# A helical minibinder against an archaeal cobalt chelatase

A tyrosine, offering both an aromatic face and a hydrogen-bonding hydroxyl, marked a largely helical site on an archaeal cobalt chelatase. This was the target of a 63-residue minibinder. All structures and binding effects described here were predicted by computation, and none was measured.

Target sequence: MDPSVVVCSGCCCGRVDRGHPEVPIDHLNEAWEMYQLGEKVDLTISGCLGPCSMHNVSKLITNNKEIWIGELDRQEHYDAIVSWAIEISQSVYDVKIPEILKSQIFTPDSKYLA

Starting binder: NKKLSKAEKARKRELVRRMIFEMRAMRRIALKYKKASPEQKEKLKKFMRLAMKRAREILKELQ

Backbone model:
Amino acid sequence: MDPSVVVCSGCCCGRVDRGHPEVPIDHLNEAWEMYQLGEKVDLTISGCLGPCSMHNVSKLITNNKEIWIGELDRQEHYDAIVSWAIEISQSVYDVKIPEILKSQIFTPDSKYLA
Amino acid sequence: NKKLSKAEKARKRELVRRMIFEMRAMRRIALKYKKASPEQKEKLKKFMRLAMKRAREILKELQ
Repeated sequence: MDPSVVVCSGCCCGRVDRGHPEVPIDHLNEAWEMYQLGEKVDLTISGCLGPCSMHNVSKLITNNKEIWIGELDRQEHYDAIVSWAIEISQSVYDVKIPEILKSQIFTPDSKYLA
Repeated sequence: NKKLSKAEKARKRELVRRMIFEMRAMRRIALKYKKASPEQKEKLKKFMRLAMKRAREILKELQ
């Protein structure tokens, strides 16, 4: 129900040894502190989220939906997540998914859906 | 000065609130920048760039 961002940090996420970037956990924590997002939007740094073939994965959660984004291999992807959270925290009506993230949306196997 | 509708006034207040939020964030970033290490300065420049981008978008809607 409450808006949140869930960021994968385990399992198949952040595998530099496989050519994928580290998950920018420090950057995300700094953003949440700097913009005081935690009062309105939860940030969860989670272990494995399941869909390992998508590598760096996150979820954007609102009242009515859970949006899965994967192959987050550019810093601009995580910057867009922060911008989305800022707009949610400002009570912006009808917040839209940033354009750069739309191509990263995927549908996980039903076994990963809550 | 033309008279704005109730809905237009409400939207304008929302945009001003968002602008104030971004200006406060930019001020906080600038204060941290003064004493930041070179590595931290690069991170703060990125946060500033993002805040400025959002502020520019807000200004476009206010026009």

The tyrosine, target Tyr35, initially met Phe21 and Ala25 from the binder's first helix and Phe47 and Arg54 from its second. Beside it, target Met34 met binder Arg28, Ile29, Lys32 and Phe47. Each design altered the binder and was compared with the reference, the best design up to that point, beginning with the starting sequence.

## Design 1: p.Arg28Tyr

There was reason to expect that p.Arg28Tyr would weaken binding. Binder Arg28, in the first helix, had donated a hydrogen bond to the backbone of target Met34. The variant could not be placed confidently, but a rigid phenol plausibly lacked arginine's flexible reach. The reference was kept.

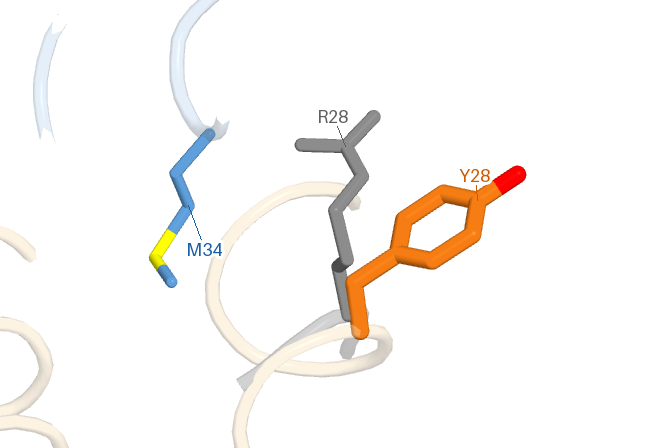
The p.Arg28Tyr change is overlaid on the reference pose near target Met34, with the old side chain gray, the new one orange and the target blue. These views use one predicted model apiece and draw its polar contacts as dashes; the discussion ignores those that don't recur across predictions.

## Design 2: p.Glu14Val and p.Phe21Asn

Incorporating p.Glu14Val and p.Phe21Asn left predicted affinity about the same. Binder Phe21 had packed against target Tyr35, Ile86 and Gln90; asparagine retained only Gln90, while binder Glu22 settled against Tyr35. Position 14 remained marginal, grazing target Val92. The ring at 21 appeared dispensable, perhaps because its neighbour compensated. Neither change was retained.

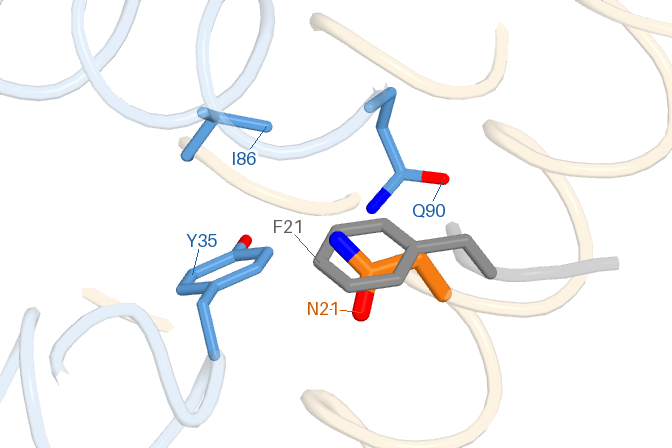
The p.Phe21Asn change is shown with target Tyr35, Ile86 and Gln90.

## Design 3: p.Ile29Gln, p.Ala51Phe and p.Arg54Lys

Under p.Ile29Gln, p.Ala51Phe and p.Arg54Lys, modelled binding was worse. Binder Ile29 had rested on target Met34, Ala51 had skimmed Tyr35, and Arg54 had hydrogen-bonded to Tyr35 while lying against it and Ile86. No reliable pose emerged. Lost hydrophobic contact, crowding or the missing guanidinium could each have contributed, and the set was dropped.

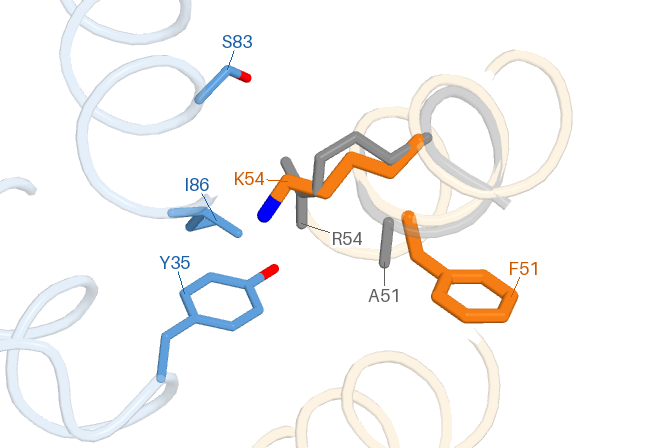
The p.Arg54Lys and p.Ala51Phe changes are overlaid on the reference pose beside target Tyr35, Ser83 and Ile86.

## Design 4: p.Phe47Asn and p.Arg54Leu

With p.Phe47Asn and p.Arg54Leu present, the binder's hold was predicted to loosen. Binder Phe47 had covered target His27, Glu30, Ala31 and Met34, with a backbone hydrogen bond to Tyr35. Asparagine offered less nonpolar surface, and leucine could not reproduce Arg54's side-chain hydrogen bond. The pose was uncertain and the two effects inseparable; both changes were discarded.

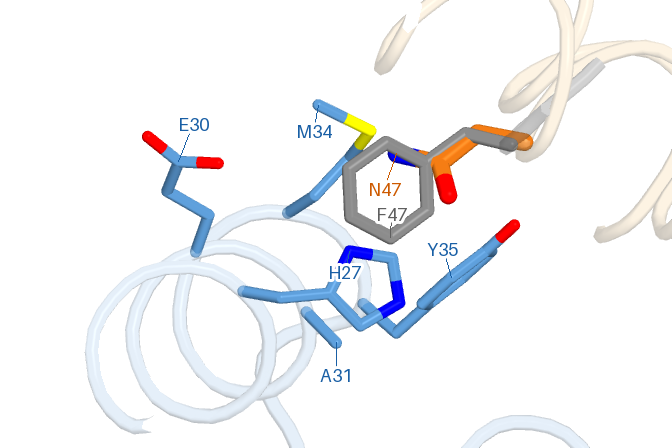
The p.Phe47Asn change is overlaid on the reference pose among target His27, Glu30, Ala31, Met34 and Tyr35.

## Design 5: p.Arg17His, p.Gln40Glu and p.Phe47Ser

Together, p.Arg17His, p.Gln40Glu and p.Phe47Ser yielded a looser binder in the model. Binder Arg17 and Gln40 had only brushed target Gln90 and Glu30, respectively. Serine removed the ring at 47, while Glu40 may have repelled target Glu30. No dependable pose was available to test either idea, and the reference stood.

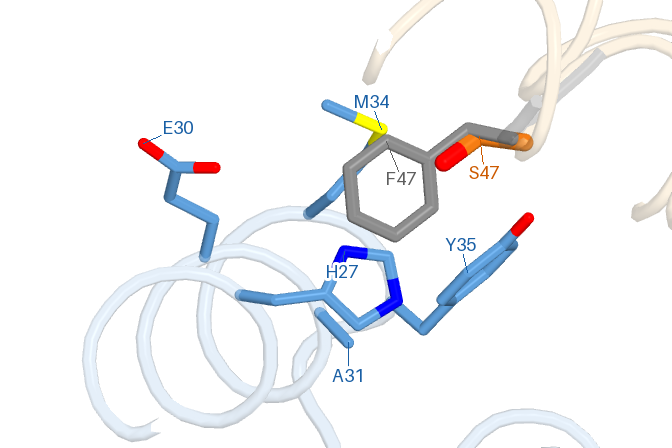
The p.Phe47Ser change is overlaid on the reference pose against target His27, Glu30, Ala31, Met34 and Tyr35.

## Design 6: p.Ala25Arg and p.Leu44Phe

Weaker binding was expected from p.Ala25Arg with p.Leu44Phe. Binder Ala25 had sat against target Tyr35, whereas Leu44 scarcely reached Met34. Arginine may have been too large for a methyl group's place, although the changes came together and the binding geometry was unresolved. Neither was kept.

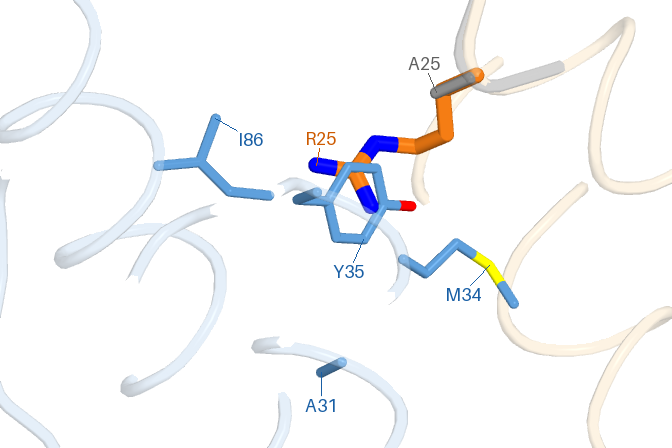
The p.Ala25Arg change is overlaid on the reference pose near target Ala31, Met34, Tyr35 and Ile86.

## Design 7: p.Arg28Asn

Incorporating p.Arg28Asn reduced predicted affinity. Asparagine can donate hydrogen bonds, but was probably too short to reach the target's Met34 backbone as arginine had. Although the pose was uncertain, this and the tyrosine result suggested that position 28 needed a long, flexible donor. Arginine stayed.

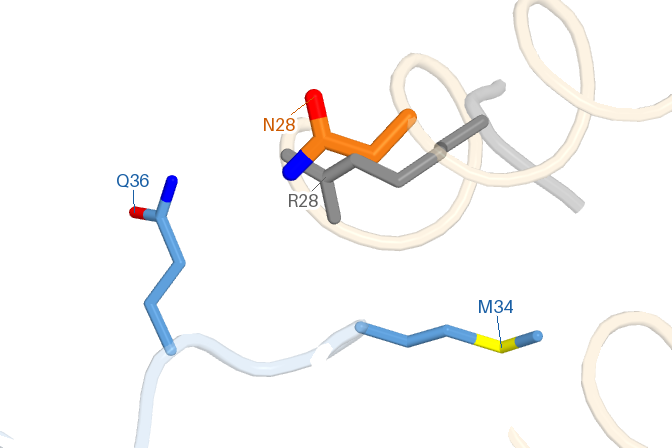
The p.Arg28Asn change is shown with target Met34 and Gln36.

## Design 8: p.Phe47Asn

Under p.Phe47Asn alone, computed binding was worse. No trustworthy pose was obtained, but this design isolated position 47 from the accompanying change in design 4. A small polar amide apparently could not replace the nonpolar cover over target His27, Glu30, Ala31 and Met34. The change was rejected.

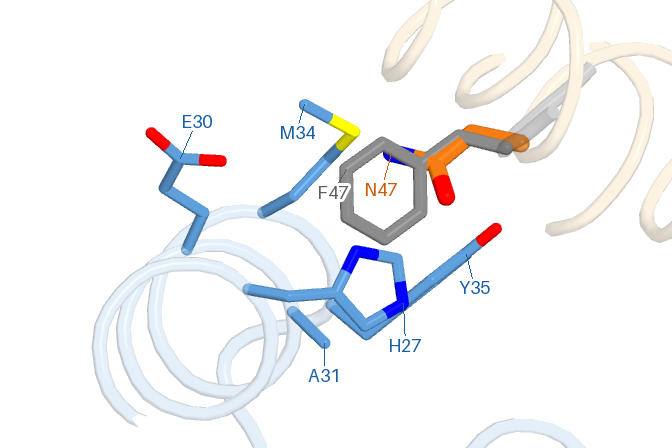
The lone p.Phe47Asn change is overlaid on the reference pose with target His27, Glu30, Ala31, Met34 and Tyr35.

## Design 9: p.Glu14Ser, p.Phe21Met and p.Leu44Phe

With p.Glu14Ser, p.Phe21Met and p.Leu44Phe present, the predicted hold remained about level. The variant lacked a convincing pose, so contacts could not explain this. Binder Phe21 again seemed replaceable despite its packing on target Tyr35, Ile86 and Gln90. Tolerance of Phe44 here cast suspicion on Arg25 in design 6. The reference was unchanged.

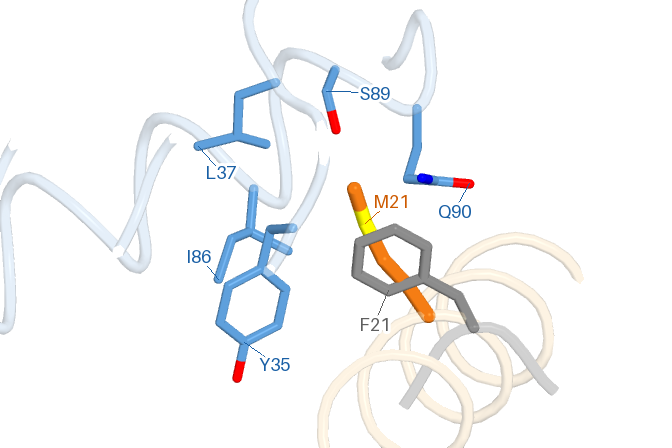
The p.Phe21Met change is shown with target Tyr35, Leu37, Ile86, Ser89 and Gln90.

## Design 10: p.Glu22Lys

Applied alone, p.Glu22Lys yielded what was predicted to be a looser binder. Binder Glu22 had made only glancing contact with target Tyr35 and Ile86, and the variant's placement was unreliable, leaving the result unexplained by contacts. Charge reversal within an already basic helix was one possible cause. Glutamate remained.

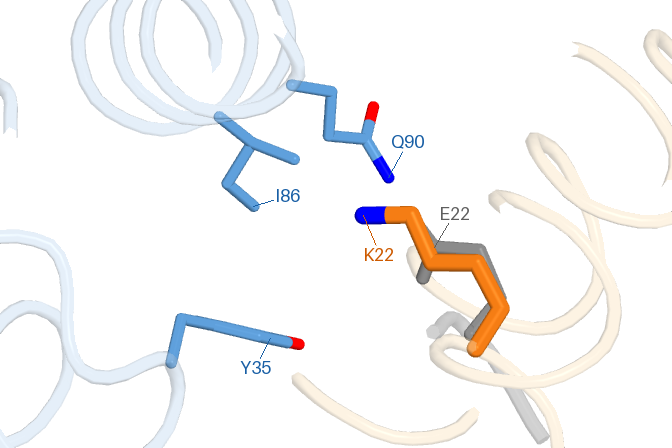
The p.Glu22Lys change is overlaid on the reference pose near target Tyr35, Ile86 and Gln90.

## Design 11: p.Glu14Phe and p.Phe21Ala

There was reason to expect that p.Glu14Phe with p.Phe21Ala would strengthen binding. Binder Glu14 had hovered near target Ser91, Val92 and Tyr93; phenylalanine packed against Glu87 and Gln90. Ala21 gave up most of the former ring's contact, while binder Arg18 met target Glu87 and binder Glu22 met target Tyr35. Moving bulk along the helix may have seated it better, though neither change could be credited separately. This design became the reference.

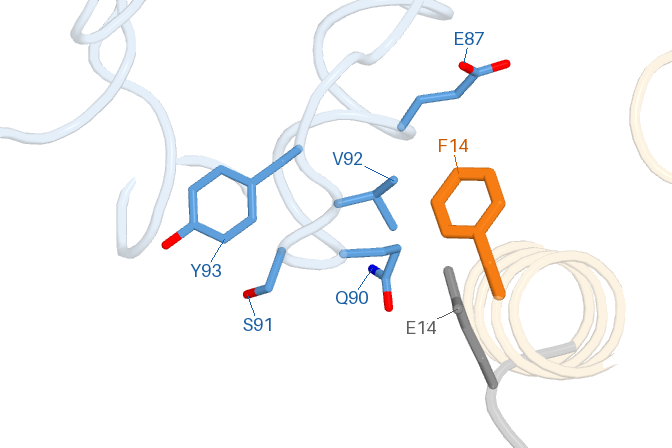
The p.Glu14Phe change is shown with target Glu87, Gln90, Ser91, Val92 and Tyr93.

## Design 12: p.Phe47Leu

Incorporating p.Phe47Leu greatly boosted predicted affinity. In the current reference, binder Phe47 covered target His27, Glu30 and Ala31; leucine kept these and added Met34. The first helix also adjusted: binder Arg18 and Glu22 hydrogen-bonded to target Gln90, and Arg18 met target Val92, while binder Phe14 left Glu87 and Gln90 and Arg17 lost its bond to the Gln90 backbone. A compact, branched hydrocarbon apparently fitted better than either a ring or a small polar group. The change was carried forward.

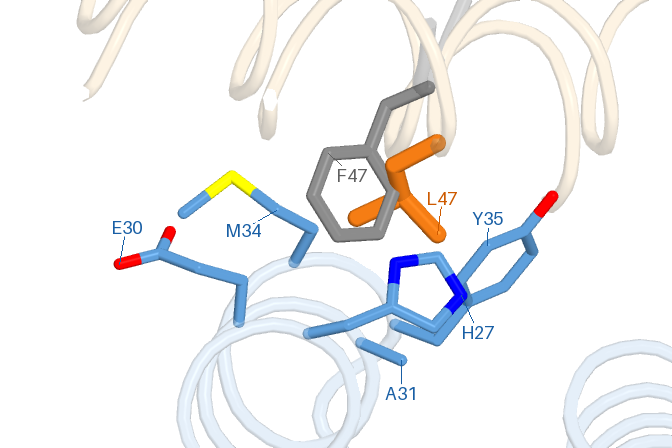
The p.Phe47Leu change is shown with target His27, Glu30, Ala31, Met34 and Tyr35.

## Design 13: p.Lys46Glu, p.Leu47Met and p.Ala51Val

Under p.Lys46Glu, p.Leu47Met and p.Ala51Val, predicted binding was worse. Binder Lys46 had lightly touched target His27 and Gln75, whereas glutamate made no lasting contact, perhaps disfavoured by nearby target Asp79. Binder Met47 missed target Met34, although Val51 gained packing on Tyr35. The first helix's contacts shifted from target Val92 back toward Glu87. No single cause was established, and the reference stood.

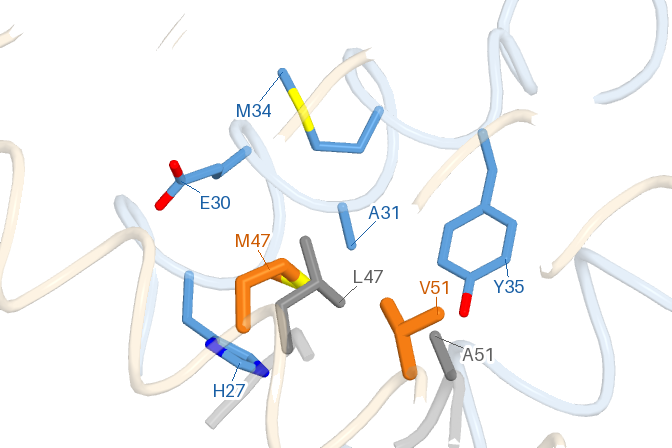
The p.Leu47Met and p.Ala51Val changes are shown with target His27, Glu30, Ala31, Met34 and Tyr35.

## Design 14: p.Phe14Asn, p.Ile29Gln and p.Leu44Tyr

With p.Phe14Asn, p.Ile29Gln and p.Leu44Tyr present, the hold was predicted to loosen sharply. Binder Phe14 had lain against target Ser91 and Val92, and Ile29 against Met34; Leu44 had merely grazed Glu30. Replacing two nonpolar contacts with amides was a plausible cause, but the pose was unresolved and no change was isolated. All were discarded.

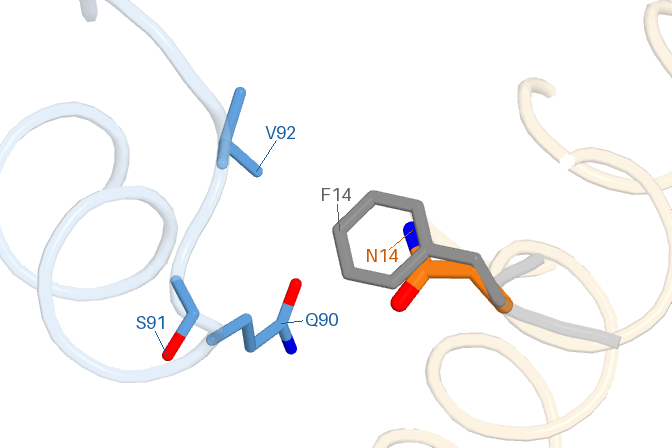
The p.Phe14Asn change is overlaid on the reference pose beside target Gln90, Ser91 and Val92.

## Design 15: p.Ala25Ser, p.Arg28Phe and p.Leu50Phe

Together, p.Ala25Ser, p.Arg28Phe and p.Leu50Phe yielded a far looser binder in the model, with no credible pose. Binder Arg28 had hydrogen-bonded to target Gln36 and the Met34 backbone, which a phenyl ring cannot do. This agreed with earlier results at 28, but disturbing binder Ala25 on target Tyr35, or binder Leu50 on target Asp79 and Val82, could also have mattered. The reference was kept.

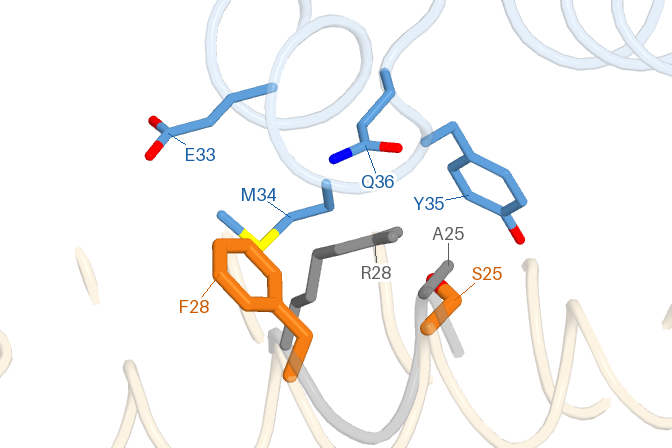
The p.Arg28Phe and p.Ala25Ser changes are overlaid on the reference pose near target Glu33, Met34, Tyr35 and Gln36.

## Design 16: p.Lys12Arg, p.Gln40Lys and p.Lys46Tyr

Stronger binding was expected from p.Lys12Arg, p.Gln40Lys and p.Lys46Tyr. Binder position 12 had no steady target contact before or after. Position 40, previously unengaged, formed a salt bridge with target Glu30. Binder Tyr46 replaced lysine's slight contacts with packing on target His27, Gln75 and Asp79, and hydrogen-bonded to Asp79. The first helix shifted as in design 13, so that movement alone probably decided neither outcome. The new contacts at 40 and 46 offered the likeliest explanation, and all three changes were retained.

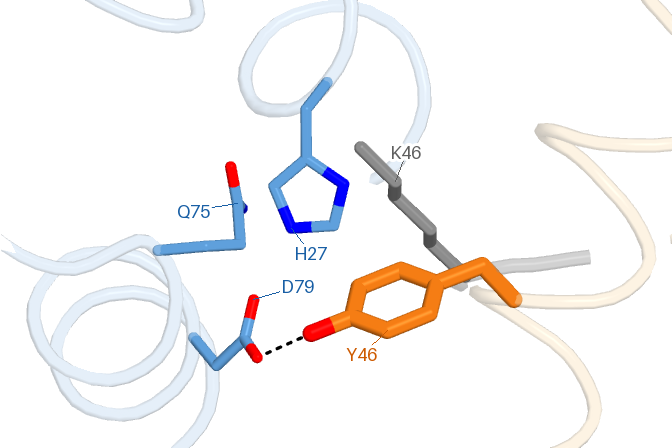
The p.Lys46Tyr change is shown with target His27, Gln75 and Asp79.

## What the target favoured

Design 16 was the best overall, with a confidently modelled interface and far better predicted binding than the start. It carried p.Lys12Arg, p.Glu14Phe, p.Phe21Ala, p.Gln40Lys, p.Lys46Tyr and p.Phe47Leu.

Final binder: NKKLSKAEKARRRFLVRRMIAEMRAMRRIALKYKKASPEKKEKLKYLMRLAMKRAREILKELQ

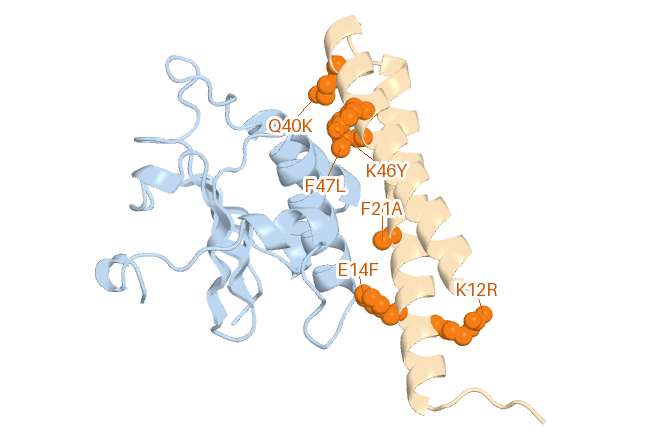
The final complex is shown with the target pale blue, the binder pale orange and side chains differing from the start as orange spheres.

The predictions most clearly favoured leucine at binder position 47, over target His27, Glu30 and Ala31, and arginine at 28, reaching target Gln36 and the Met34 backbone. Around target Tyr35, they supported keeping binder Glu22 and Arg54 as hydrogen-bond partners and Ala25 as a small contact. Binder Ile29 and Leu50 supplied nonpolar packing on target Met34 and Asp79, respectively.

At the edges, on evidence from combined changes, the predictions favoured an aromatic ring at binder 14 with alanine at 21, beside the Arg17 and Arg18 contacts to target Gln90. They also favoured tyrosine at binder 46 facing target Asp79, and lysine at 40 facing target Glu30. Binder Arg18, Lys32 and Lys43 likewise paired with target acids Glu87, Glu33 and Asp26.

The predictions argued against small polar residues at binder 47, short or aromatic residues at 28, and lysine at 22. More tentatively, they disfavoured bulk at 25, glutamine at 29, replacing Arg54, and acids at 40 or 46, where the target was already negatively charged.